Mutations in a minibinder designed against an ascorbate-specific EIIA component

The target was the ascorbate-specific PTS system EIIA component from Actinomycetes.

Target sequence: MTLADSLPSEAVRTQAHATDWREAIRLAGDGLVAGGATTDVYTQEMIDTVERLGPYIVIAPGFALAHSRPSPAVLRTGLSWVSLAEPVEFGSEHNDPVSVVVGLAATDHDGHIGMMAELAGAIGDDALFARLKQAETPEQLLEELRAAGSAGQDAAATPPEGETP

Starting binder sequence: MSKDERKLAIFLGLLRPLLAWIGVRNYKEVRREVYRIADEAARAGLSRSEIVDRAAEYAERKMREQLPEEDQRDFARGVRLIREAMDRA

Backbone model:
């Protein structure tokens, strides 16, 4: 299962605006709600956790993983994606400002851990991450994620282009 | 940045939400110590695998001090899966 499989188009926002980190997390939470992963209670739980712990969710330059502990507010495992038109300061010592906020909700620890591991590949590939940030529409973003998943699987076997269906 | 340096940085970056999500108390202190341990090991010339071992060992000890065995197992599984993902990348 790829990241794109867990990310419905209604959970993707591109060219979004937020004035501060709380608003950025609300946008990611709104995406989780729109995609059916959570109620809006989870959005407040995510904000409360950052207020308590600081910006622990800013895990790589420009990238925040908005999440909280397992909660009854999580209805099913899912993601949201918010690309910000202007970056936002979260207060991270090393990784501010943030251009992308991904919301993550999972019904159990295995789902959380699995999706964090898959996100590692996307944020560790600088060229891919730059293309994801530049996507102007949810459809473009999902296309890039699907292409990246396919390219990693098929890189060693390259048939001639132009094969008919 | 070398491939190993990038992999180490991403591992350490993902260890933070793993610590916080499982619920370690004194998260800010634990996070600071994880990075200090990794930095000292890197300066001593240890391999990425050895640096990851040292950072994970410290974090797992803090989990044993504070959390039930189920949560400790989940943290250890998270560390293993993130290491495996970084090894494949």
């Amino acid at each position: 299962m790829t990241l794109a499989d867990s990310l419905p188009s209604e959970a993707v926002r591109t060219q979004a605006h937020a004035t501060d980190w709380r608003e950025a997390i609300r946008l990611a939470g709104d995406g989780l709600v729109a995609g059916g992963a959570t109620t809006d209670v989870y959005t407040q739980e995510m904000i409360d956790t950052v207020e308590r712990l600081g910006p622990y969710i800013v895990i790589a330059p420009g990238f925040a993983l908005a999440h909280s502990r397992p909660s009854p507010a999580v209805l099913r495992t899912g993601l949201s994606w918010v690309s910000l038109a202007e970056p936002v300061e979260f207060g991270s010592e090393h990784n501010d400002p943030v251009s992308v906020v991904v919301g993550l909700a999972a019904t159990d620890h295995d789902g959380h851990i699995g999706m964090m591991a898959e996100l590692a590949g996307a944020i560790g590939d600088d060229a891919l991450f730059a293309r994801l940030k530049q996507a102007e529409t949810p459809e473009q973003l999902l296309e890039e994620l699907r292409a990246a998943g396919s390219a990693g699987q098929d890189a060693a076997a390259t048939p001639p282009e132009g094969e008919t269906p | 940045m070398s491939k190993d340096e990038r992999k180490l940085a991403i591992f350490l970056g993902l260890l933070r939400p793993l610590l916080a999500w499982i619920g370690v108390r004194n998260y800010k202190e634990v996070r600071r110590e994880v990075y200090r341990i990794a930095d000292e090991a890197a300066r001593a010339g240890l391999s990425r695998s050895e640096i990851v071992d040292r950072a994970a060992e410290y974090a797992e000890r803090k989990m044993r001090e504070q959390l039930p065995e189920e949560d400790q197992r989940d943290f250890a599984r998270g560390v293993r899966l993130i290491r495996e993902a970084m090894d494949r990348a």

All structures and binding effects described here were predicted by computation, and none was measured in a laboratory.

Following R6M and R77H in the first trial, the complex showed greatly impaired predicted binding. Binder R6, in helix 1, had hydrogen-bonded to the backbone of target G124, and binder R77, in helix 4, had formed a salt bridge with target D110. The variant could not be placed reliably on the target. Methionine cannot donate that hydrogen bond and histidine is short and mostly uncharged, so either mutation could have been responsible. The starting sequence remained the working design.

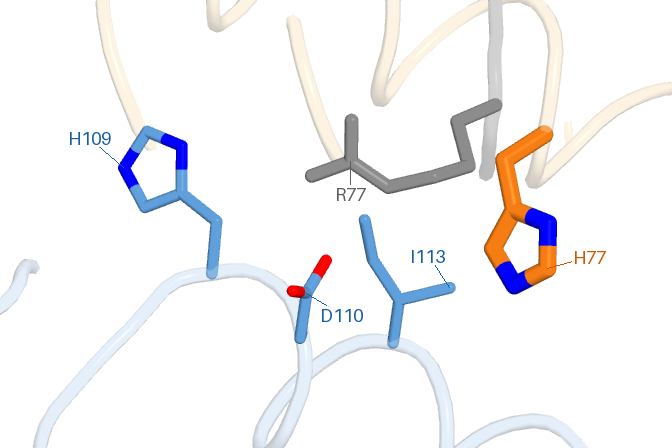
R77H is overlaid on the earlier pose near target H109, D110 and I113, with the old side chain gray, the new one orange and target residues blue. The close-ups each come from a single predicted structure, whose polar contacts are dashed; the text counts only contacts that most of the models share.

I10T with R77A seemed to diminish predicted affinity sharply. Binder I10, in helix 1, had only grazed target G124, while alanine at position 77 could not retain the salt bridge to target D110. Again no dependable binding arrangement emerged, and both mutations were dropped. The repeated loss of R77 suggested that its charge mattered, although neither trial changed it alone.

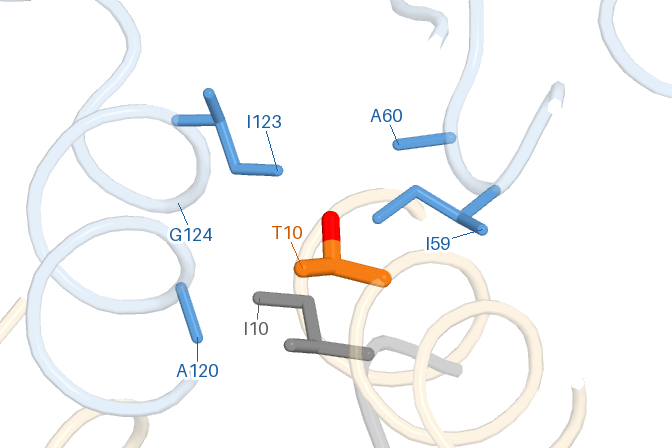
I10T is shown with target I59, A120, I123 and G124.

V24L with K28R was roughly neutral for modelled binding. Binder loop position 24 made no persistent target contact as valine or leucine, and position 28, in helix 2, merely brushed target L53 with either basic side chain. Such conservative changes at the margin appeared to be tolerated despite some repacking elsewhere. The working design was unchanged.

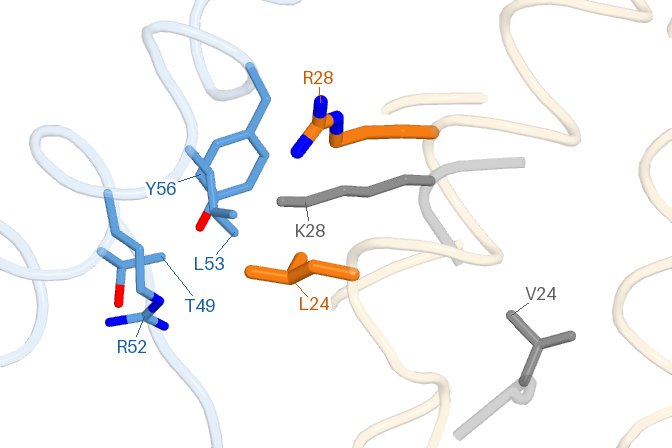
K28R and V24L are shown with target R52, L53 and Y56, with the old binder overlaid on the new pose.

The computed verdict on Y27W with D71G was essentially unchanged binding. Binder Y27, in helix 2, had rested against target Y56, and the larger tryptophan also reached target L53. In helix 4, glycine gave up the faint contact of binder D71 with target H109. The added packing brought no net advantage, and neither mutation was kept.

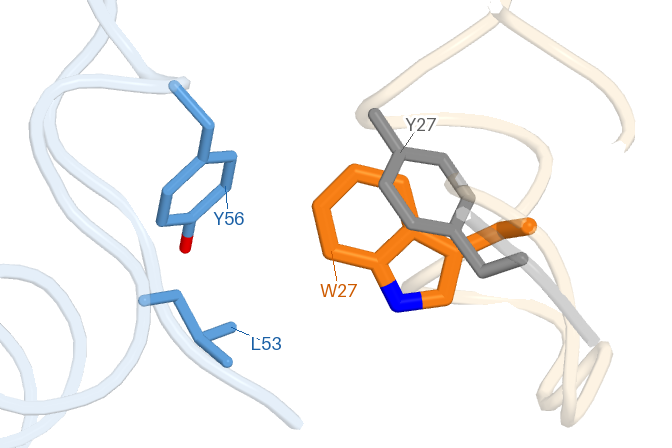
Y27W is shown beside target L53 and Y56, with the old binder overlaid on the new pose.

The M86L variant was set against the working design, and its predicted binding was far superior. Both side chains at this helix 4 position lay against target A120, but new contacts appeared elsewhere: binder M1, L18 and W21 met target P61, M116 and A106, respectively. Some packing on target Y56 and I59 was lost. Leucine, branched and less flexible than methionine, may have seated the binder better on this nonpolar surface. M86L was carried forward.

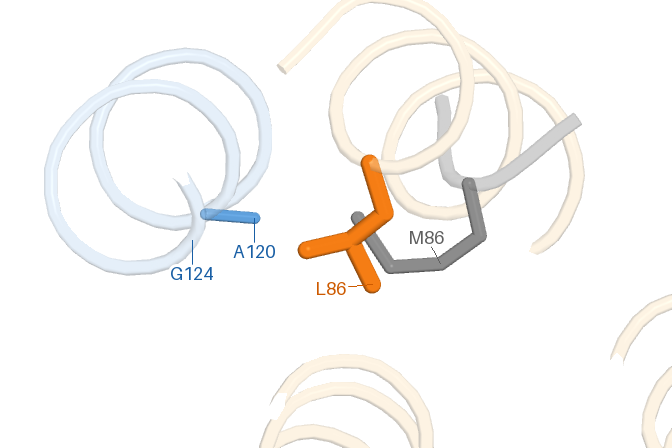
M86L is shown beside target A120 and G124.

Following A20Q and W21Y, both in helix 1, predicted binding to the target was reduced. Binder W21 had packed against target P70, A106, D108, H109 and H112, whereas tyrosine no longer engaged D108 or H109. Binder A20 had grazed target R69, and glutamine only skimmed the target loop from H67 to P70. The smaller aromatic ring probably filled the site less well, though A20Q may have contributed. Both were discarded.

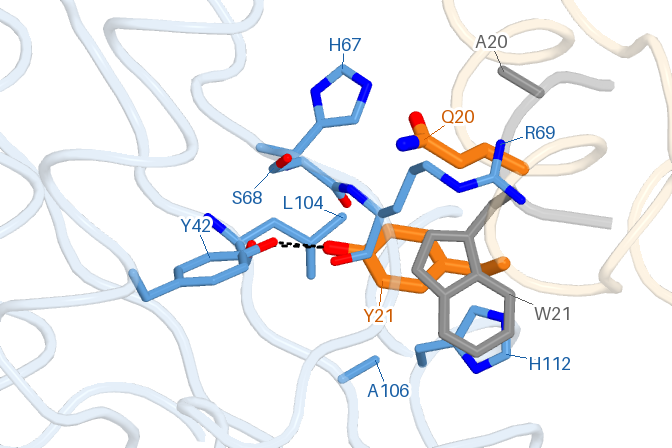
W21Y and A20Q are shown with target H67, S68, R69, A106 and H112.

After Y27F, the modelled complex showed severely impaired binding. Binder Y27 had only light contact with target L53 in the working design, and phenylalanine made no lasting contact. This small difference did not explain so large an effect. A hydrogen-bond donor, present in tyrosine and in the tryptophan tolerated earlier, might have mattered. Y27 was retained.

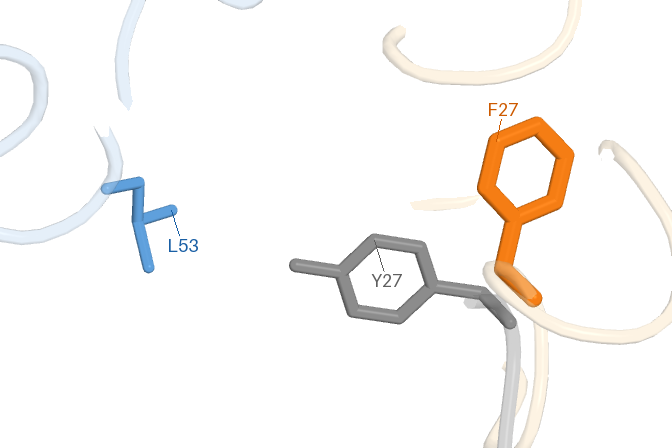
Y27F is shown near target L53.

L14K with D74N appeared to weaken computed affinity greatly. Binder L14, in helix 1, had nestled among target I59, M116 and A120. Binder D74, in helix 4, had packed against and hydrogen-bonded to target H109, while lying near the like charge of target D110. The variant had no trustworthy placement. Burying lysine in a hydrophobic patch was a plausible cause, but its effect could not be separated from that of D74N. Neither was adopted.

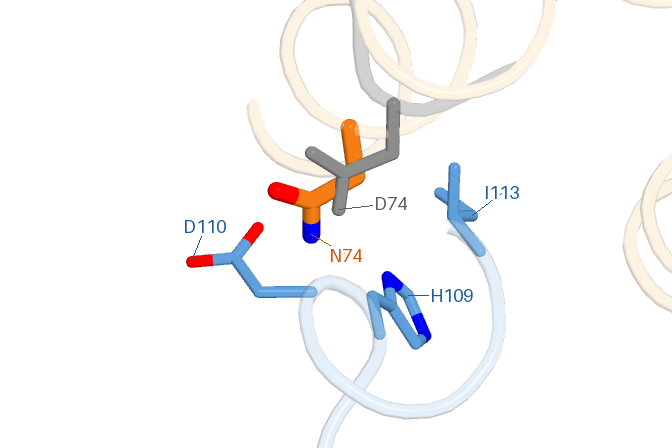
D74N is overlaid on the earlier pose near target H109, D110 and I113.

R16E with G78L was strongly unfavorable for predicted binding. Binder R16, in helix 1, had lain against target Y56, which glutamate scarcely reached. In helix 4, leucine pressed on target I113 and M116, where binder G78 had only brushed I113. Losing the long, positive arginine or wedging extra bulk between the helices could each have accounted for the result. The working design stood.

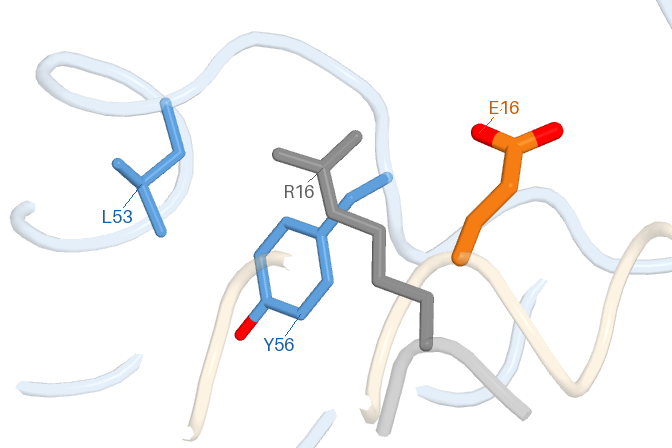
R16E is shown with target L53 and Y56.

For A9R with I22F, the predicted verdict was improved binding. Binder A9 had hardly touched target I59, whereas arginine reached far enough to hydrogen-bond to target N95. Further along helix 1, phenylalanine turned the glancing contact of binder I22 with target H109 into packing, a role suited to an aromatic ring beside histidine. Binder R16 and A20 also gained hydrogen bonds to target Y56 and R69, respectively. Both mutations entered the working design, their separate contributions unresolved.

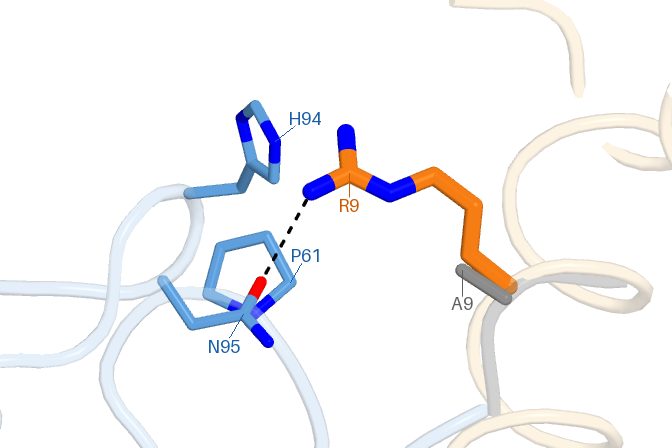
A9R is shown with target P61, H94 and N95.

The variant carrying R9Y and I10L was compared with this working design, and its modelled binding was superior. Tyrosine gave up the hydrogen bond to target N95 and only grazed target I59, while binder position 10 met target I123 as either isoleucine or leucine. These contacts did not account for the gain, but suggested that the N95 bond was dispensable. Both mutations were carried forward.

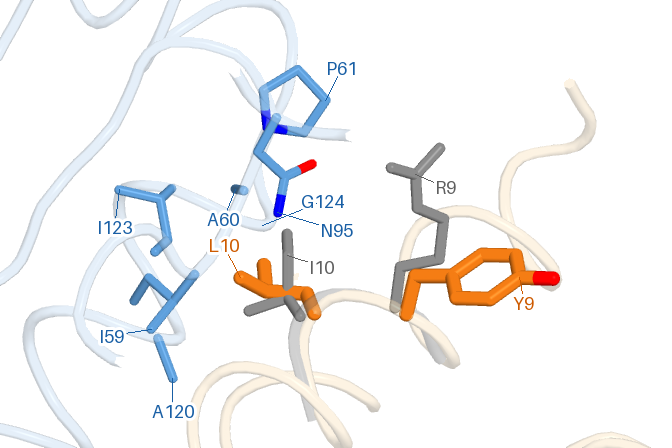
I10L and R9Y are shown with target I59, N95, A120 and I123.

Following G13V, computed binding to the target was greatly reduced. Binder G13, in helix 1, had made slight contact with target I59, and valine packed against it. Binder Y9 gained a hydrogen bond to target N95, but binder L18 lost its contact with target M116. The branched side chain may have prevented the helix from approaching the target loop closely enough. Glycine was kept.

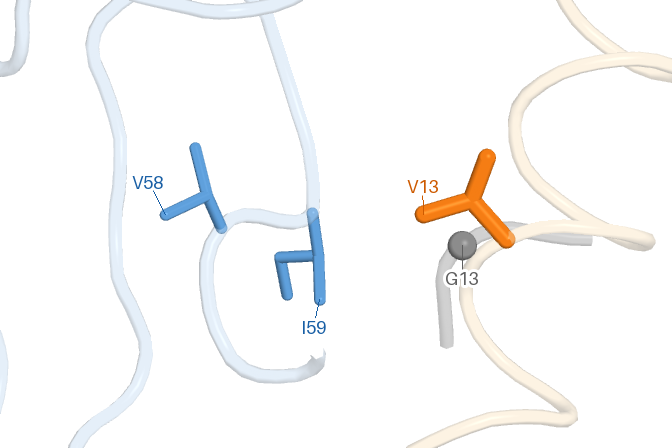
G13V is shown beside target V58 and I59.

With W21H and L86S, the complex showed impaired predicted binding. Histidine hydrogen-bonded to target H109 and still lay against target P70 and H112, but lacked the tryptophan's packing on target R69, A106 and D108. Serine lost the contact of binder L86 with target A120. Each mutation replaced a hydrophobic side chain with a smaller, more polar one, so both may have reduced nonpolar burial. Neither was retained.

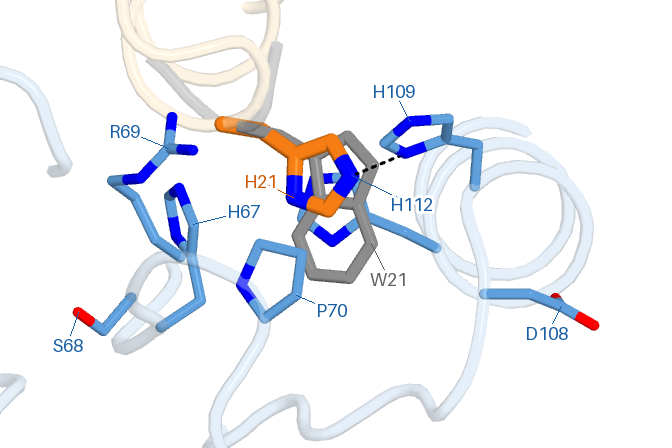
W21H is shown with target R69, P70, D108, H109 and H112.

L10I seemed to leave predicted affinity intact. The restored isoleucine rested on target I123 just as leucine had, suggesting that either isomer suited this nonpolar contact. By inference, the earlier gain from R9Y with I10L owed more to R9Y. The working design kept L10.

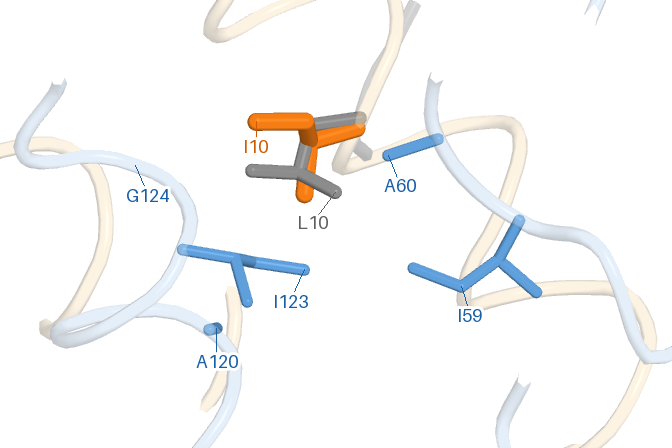
L10I is shown with target I59, A120, I123 and G124.

L81F with A89E was unfavorable for modelled binding. Binder position 81, in helix 4, contacted target I113 with either side chain. The binder's terminal A89 had fitted against target G121, G124 and D125, whereas glutamate lost that packing and brought a negative charge near D125. Binder I82 also lost contact with target M116. Charge repulsion, crowding by phenylalanine or both could have been at work, and the mutations were set aside.

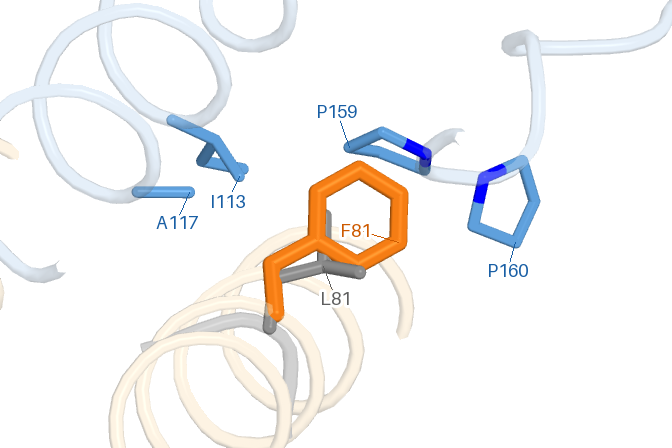
L81F is shown with target I113, A117, P159 and P160.

The best design overall carried A9Y, I10L, I22F and M86L relative to the start. It was predicted to bind far better than the starting binder, with a confidently modelled interface.

Final binder sequence: MSKDERKLYLFLGLLRPLLAWFGVRNYKEVRREVYRIADEAARAGLSRSEIVDRAAEYAERKMREQLPEEDQRDFARGVRLIREALDRA

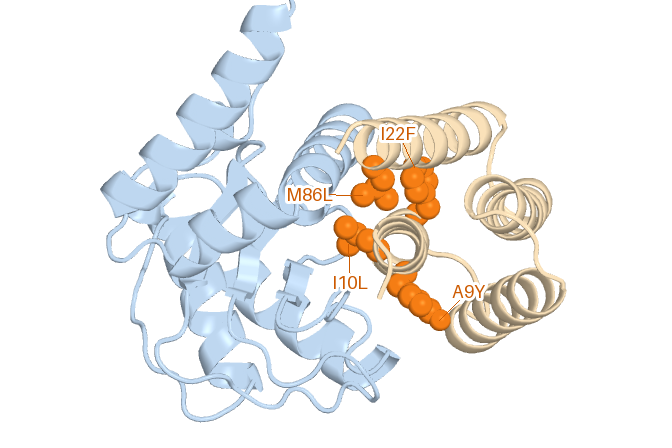
The whole final complex is shown with the target pale blue, the binder pale orange and the side chains that differ from the start as orange spheres.

Taken together, the predictions favored a binder that covered the target's nonpolar surface at I59, I113, M116, A117, A120 and I123 with aliphatic side chains. Binder L10, L14, P17 and L18 supplied these from helix 1, and L81, I82, A85 and L86 from helix 4, with the clearest evidence for leucine over methionine at 86. Around target P70, H109 and H112, the favored design placed tryptophan at binder position 21, with F22 beside it on H109. Polar contacts came from binder R6 and R77, paired with target D126 and D110, from binder R16, bonded to the backbone of target Y56 and V58, and from binder D74, bonded to target H109. Tyrosine was preferred over arginine at binder position 9 and over phenylalanine at 27, for reasons the contacts left unclear.

The predictions also favored keeping glycine at binder position 13, where valine added a contact but was costly. Less certainly, because the mutations came in pairs, they argued against removing the binder's interface arginines, shrinking W21, placing charged or polar residues at 14 or 86, adding bulk at 78 or 81, and setting an acidic side chain at 89 beside target D125.